# A nanobody against a cold shock protein from Arthrobacter

The surface this nanobody covers on its target, a CspA-family cold shock protein from Arthrobacter, is formed by β-strands and neighboring loops. It is largely nonpolar, with a lysine among the hydrophobic side chains. All structures and binding effects described here are computed predictions, not laboratory results.

Target sequence: MNSARAKAMVCFWKAEEGWGELILPDGKKCFAHFSVIEQSGGYRSLKAGDLVDVEWTAASQDEYAFVAVSIQPL

Starting nanobody: EVQLLESGGGEVQPGGSLRLSCAASGFTFPILAMSWYRQAPGKQREWVSTISDDGTLYYAESVKGRFTISRDNAKNTLYLQMSSLRAEDTAVYYCAALTQDTATGRRYKYWGQGTLVTVKP

Residues are numbered sequentially along each chain, without an antibody scheme. At the start, the nanobody's framework W47 rests against target M9, A48 and G49. In CDR2, T50 meets target M9, T56 meets P25, and Y58 covers A8, M9 and I23. From CDR3, L98 and R107 reach target L74. Binder D53 and E61 form salt bridges with target K7 and K29, respectively.

## Trial 1: Y58→W

The CDR2 mutation Y58→W is expected to enhance affinity greatly. Tryptophan keeps the tyrosine's contacts with target A8, M9 and I23, extends to K7, P25 and L51, and hydrogen-bonds to the I23 backbone. The indole probably suits this patch by combining a broad nonpolar face with an NH donor. This variant becomes the current lead.

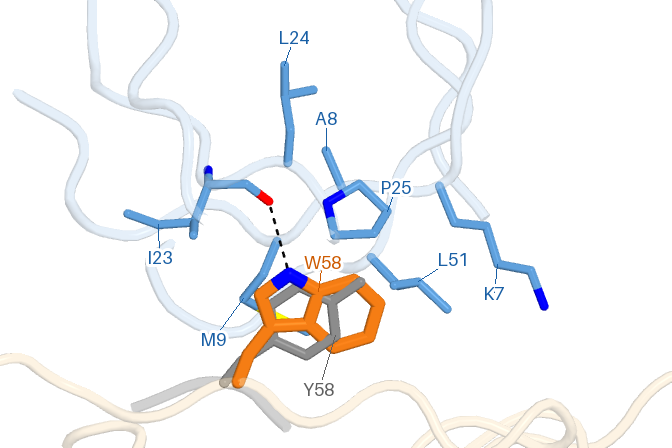
Y58→W beside target K7, A8, M9, I23, L24, P25 and L51, with the old side chain gray, the new one orange and target residues blue. Dashes in these pictures mark polar contacts in a single prediction; the text follows the consensus of the predictions, so the two can differ.

## Trial 2: S52→L and K109→R

With S52→L in CDR2 and K109→R in CDR3, the nanobody is more likely to bind, by the model. Serine only grazes target K7, whereas leucine lies against both K7 and L51. Arginine hydrogen-bonds to the backbone of target L74, where the lysine has no lasting partner. Binder L32 also comes against K7, while binder D53 gives up its salt bridge. Either mutation could account for the gain, and both are carried forward.

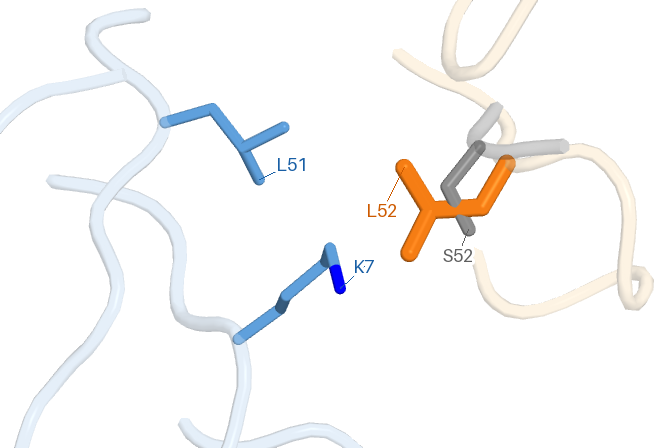
S52→L with target K7 and L51.

## Trial 3: L52→E and W58→M

Combining L52→E and W58→M is expected to reduce affinity sharply. No reliable bound arrangement emerges, so only the old contacts offer clues. Glutamate puts a charge where leucine touches target L51, and methionine lacks the indole's flat face and hydrogen-bond donor. Either could be costly, and the current lead stays.

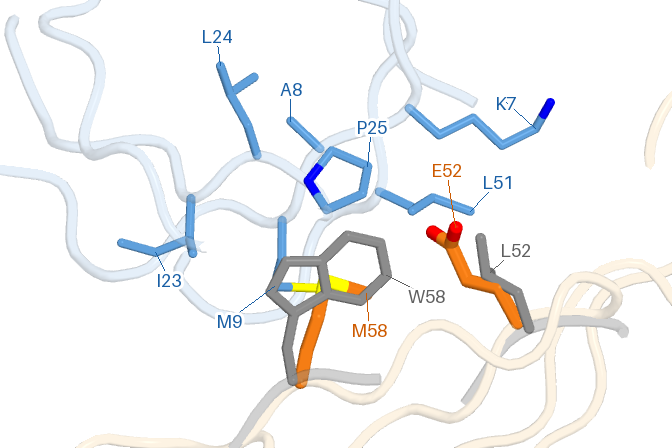
L52→E and W58→M laid onto the earlier design's pose, near target K7, M9, I23 and L51.

## Trial 4: L32→E and W58→Y

L32→E in CDR1, together with the reversion W58→Y, makes binding less likely in the model. Glutamate keeps leucine's contact with target K7, adds a salt bridge to it and touches L51. Tyrosine, however, covers only target M9 and I23, without the backbone hydrogen bond. Binder Y37 and R107 lose their bonds to the backbones of target G49 and P73, binder L52 leaves K7, and R107 approaches that lysine's positive charge. The losses apparently outweigh the new ion pair, and the variant is set aside.

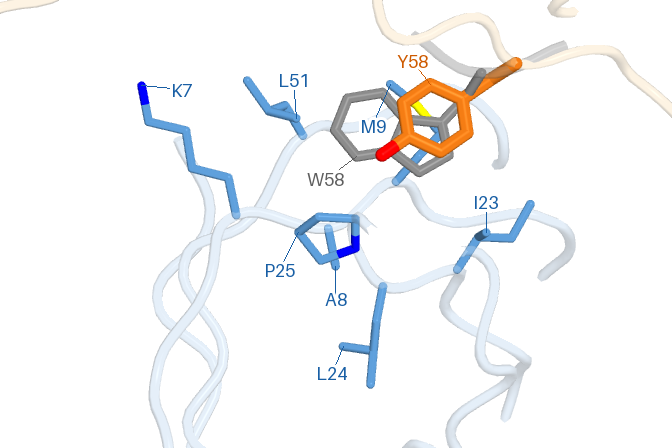
W58→Y amid target K7, M9, I23, P25 and L51.

## Trial 5: T56→F and R109→G

A large drop in affinity is expected from T56→F with R109→G, and neither is kept. The model cannot place this variant with confidence. Phenylalanine may be too bulky where threonine meets target P25, and glycine removes the side chain that reaches toward target L74, but their effects cannot be separated.

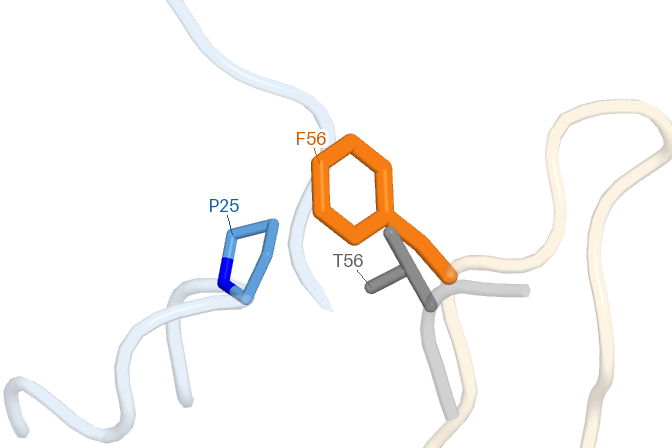
T56→F next to target P25.

## Trial 6: T56→A and W58→D

The variant carrying T56→A and W58→D is far less likely to bind, by the model, and is discarded. Its bound geometry is uncertain. Alanine offers target P25 less surface than threonine does, while aspartate would replace a large ring with a small charged group, probably a poor partner for target M9 and I23.

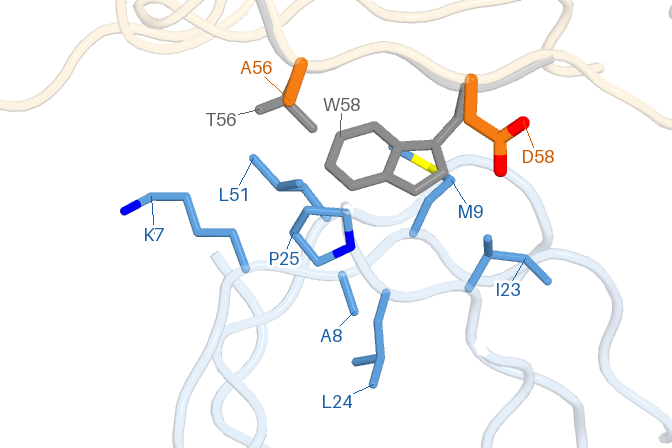
T56→A and W58→D laid onto the earlier design's pose, near target M9, I23, P25 and L51.

## Trial 7: L57→I

L57→I leaves predicted affinity about the same. Neither isomer makes sustained contact with the target from this CDR2 position, which fits the neutral result. The neighboring binder W58 picks up a contact with target L24 without evident benefit, and the current lead is unchanged.

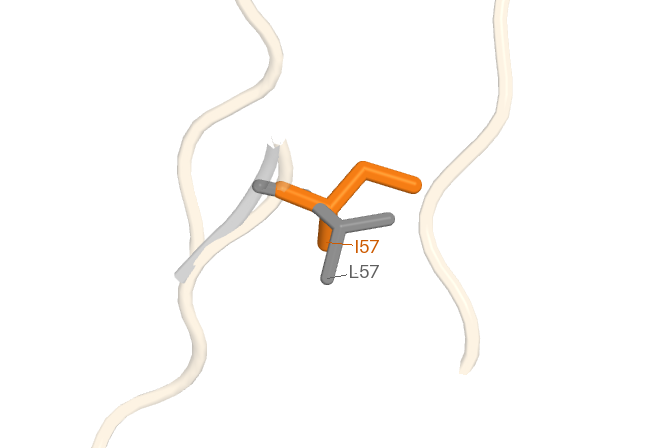
L57→I, with no target residue close enough to be drawn.

## Trial 8: L32→E and L57→I

Pairing L32→E with L57→I is expected to enhance affinity. Position 32 trades a nonpolar contact with target K7 for a salt bridge, while I57 stays out of the interface. Binder W58 again reaches target L24, and binder R107 loses its bond to the target P73 backbone and sits near the like charge of K7.

Since L57→I alone is neutral, the glutamate probably supplies the gain by complementing the lysine's charge. That also points to W58→Y as the liability in trial 4. Both L32→E and L57→I join the current lead.

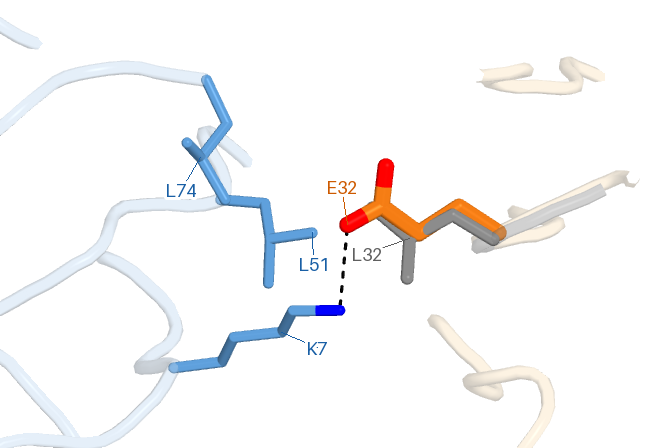
L32→E with target K7, L51 and L74.

## Trial 9: L52→W and R107→L

L52→W with R107→L leaves the nanobody much less likely to bind, by the model, which finds no convincing complex. Tryptophan may overfill the space that leucine occupies by target K7 and L51. At position 107, beside target L74, leucine lacks arginine's reach and charge. Neither mutation is retained.

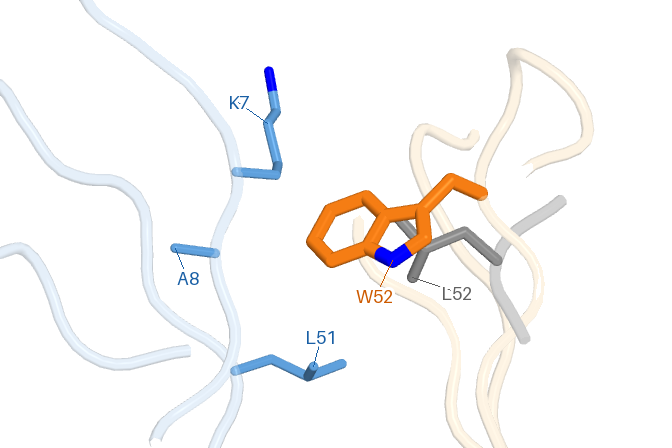
L52→W beside target K7, A8 and L51.

## Trial 10: E32→D and W58→F

Predicted affinity falls steeply with E32→D and W58→F. Aspartate, one methylene shorter than glutamate, loses the salt bridge and hardly reaches target K7. Phenylalanine contacts only target M9 and I23, and the hydrogen bonds that W58 makes to the I23 and L24 backbone disappear. Keeping charge and aromatic character is apparently not enough when both side chains shrink, and the current lead stands.

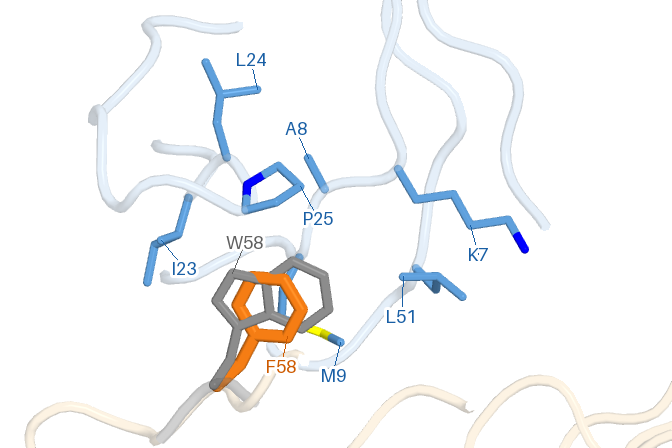
W58→F among target M9, I23, L24, P25 and L51.

## Trial 11: R107→K and R109→L

The CDR3 mutations R107→K and R109→L are expected to reduce affinity greatly and are not adopted. In the current lead both arginines engage target L74, R107 through packing and R109 through a backbone hydrogen bond. A leucine side chain cannot donate such a bond, though without a dependable structure this explanation is tentative.

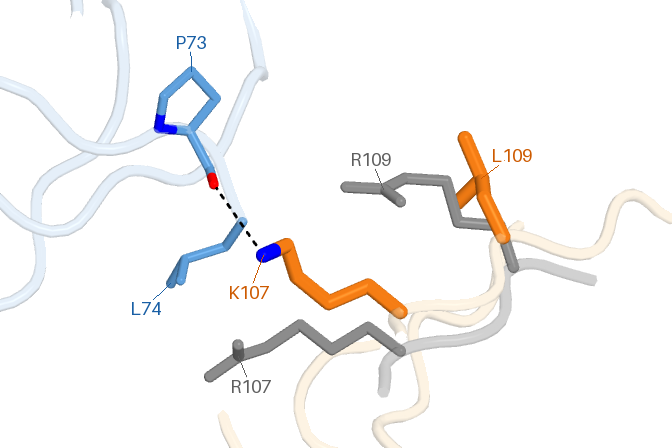
R107→K and R109→L near target P73 and L74.

## Trial 12: L52→G and R107→F

By the model, binding is far less likely after L52→G and R107→F. Glycine gives up leucine's contacts with target K7 and L51, and binder W58 loses both its packing and its hydrogen bond at target L24. Phenylalanine still touches target L74, and binder D53 regains its salt bridge to K7. The thinner CDR2 contact, the missing arginine or both may be responsible, and the variant is dropped.

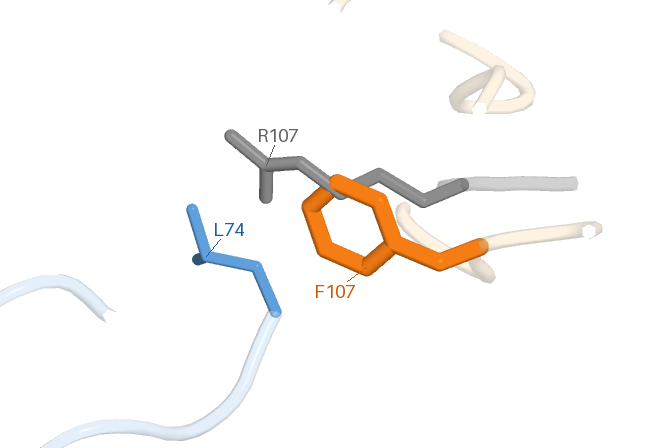
R107→F beside target L74.

## Trial 13: W58→M and R109→Y

W58→M plus R109→Y brings a large expected loss of affinity, so the current lead remains. The nanobody has no well-defined placement. Methionine probably cannot reproduce tryptophan's broad coverage around target M9 and I23, and the rigid tyrosine may miss the target L74 backbone that arginine reaches.

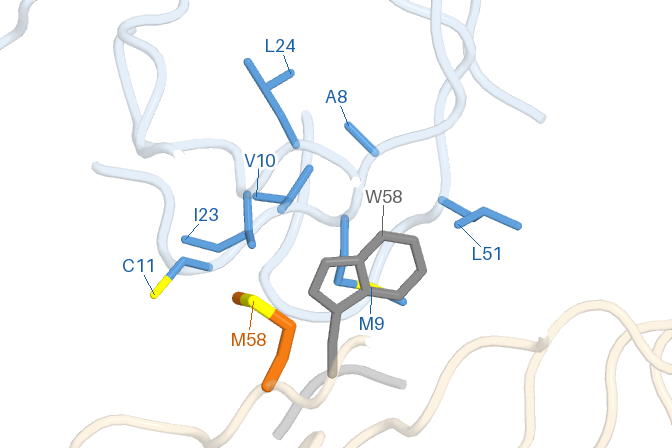
W58→M with target A8, M9, V10, C11, I23, L24 and L51.

## Trial 14: A33→F and R107→L

With A33→F in CDR1 and R107→L, the model rates binding much less likely. Alanine only brushes target L51, but a slight contact need not mean there is room for a phenyl ring. Leucine also replaces the arginine lying against target L74. The predicted complex is too uncertain to distinguish these causes, and both mutations are left behind.

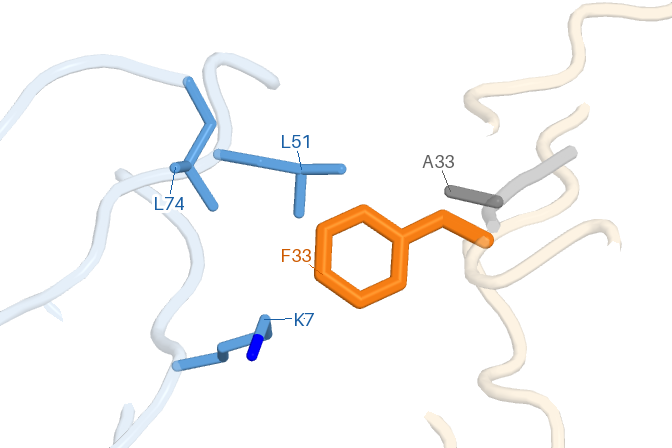
A33→F near target K7, L51 and L74.

## Trial 15: R107→K and R109→K

Together, R107→K and R109→K are expected to reduce affinity markedly. Binder K107 still touches target L74 and gains a salt bridge with the target's D53, but K109 loses the hydrogen bond to the L74 backbone. Positive charge alone therefore seems insufficient, and arginine's longer reach and guanidinium group probably matter at one or both positions. The arginines stay.

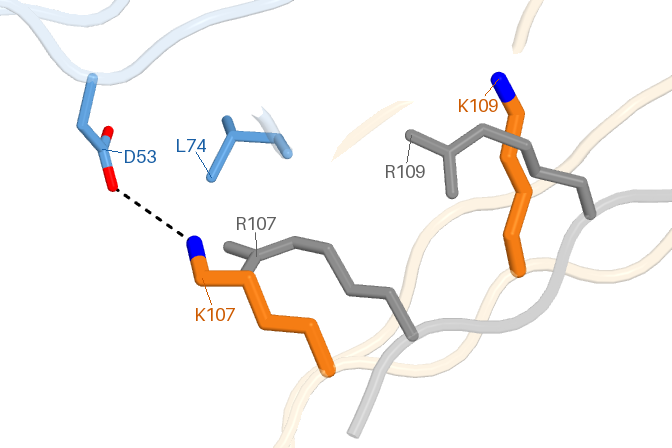
R107→K and R109→K with target D53 and L74.

## Trial 16: E32→Y and W58→V

A nanobody bearing E32→Y and W58→V is far less likely to bind, by the model, and does not replace the current lead. No trustworthy pose is available. Neutral tyrosine cannot preserve the salt bridge to target K7, and valine is presumably too small to span the patch that tryptophan covers.

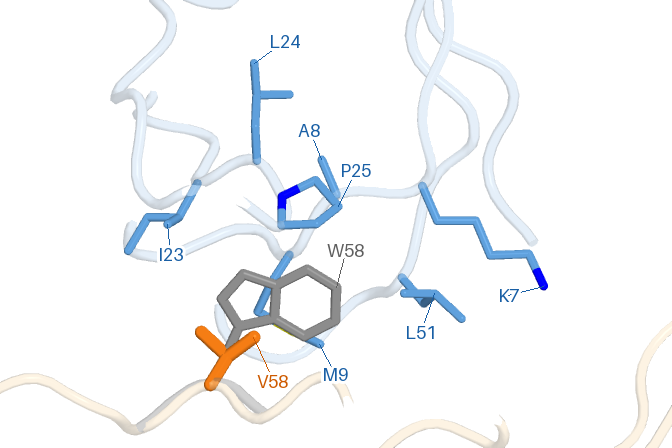
W58→V laid onto the earlier design's pose, near target K7, M9, I23, P25 and L51.

## Trial 17: R107→F

On its own, R107→F is expected to reduce affinity severely, and it is rejected. It removes a positive charge near target K7, which might seem helpful, yet the model no longer settles on a binding mode. Arginine's contact with target L74 does not readily explain so large an effect. The result does suggest that this mutation could account for the loss in trial 12 without help from L52→G.

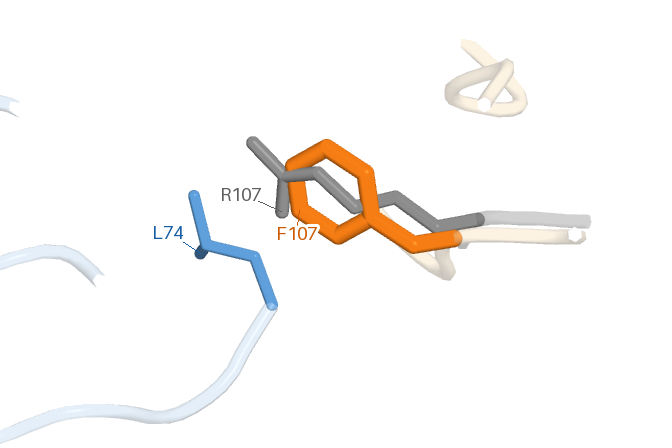
R107→F with target L74.

## The final design

The best design is that of trial 8, carrying L32→E, S52→L, L57→I, Y58→W and K109→R. By the model, it is far more likely to bind than the starting nanobody, and its interface is predicted with confidence.

Final nanobody: EVQLLESGGGEVQPGGSLRLSCAASGFTFPIEAMSWYRQAPGKQREWVSTILDDGTIWYAESVKGRFTISRDNAKNTLYLQMSSLRAEDTAVYYCAALTQDTATGRRYRYWGQGTLVTVKP

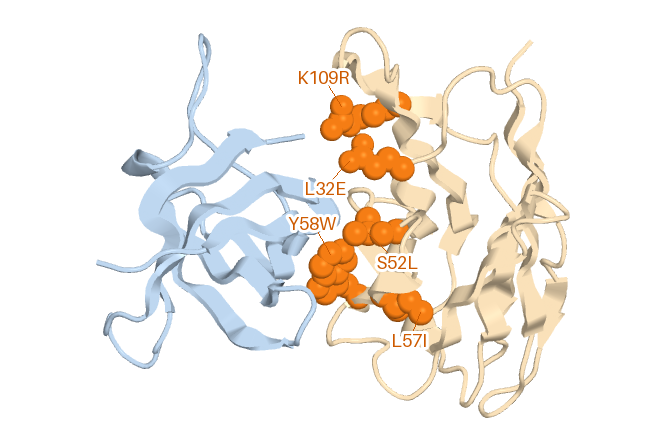
The final complex, with the target pale blue, the binder pale orange and side chains that differ from the start as orange spheres.

## What this target wants from a binder

The predictions most clearly favor tryptophan at binder position 58, where it covers the nonpolar patch around target M9, I23, P25 and L51 and hydrogen-bonds to the backbone. They also favor glutamate at 32 to pair with target K7, and arginine at 107 beside target L74. Leucine at 52, against target K7 and L51, and arginine at 109, bonded to the L74 backbone, are favored as a pair, with their separate contributions unresolved. Binder Y37, W47, T50 and T56 complete the interface, while position 57 accepts either leucine or isoleucine.

The predictions argue against smaller side chains at 58 and against replacing either arginine, even the one that sits near a like charge. Bulky aromatics at 33, 52 or 56, and glycine or glutamate at 52, also warrant caution, although each appears only alongside another mutation.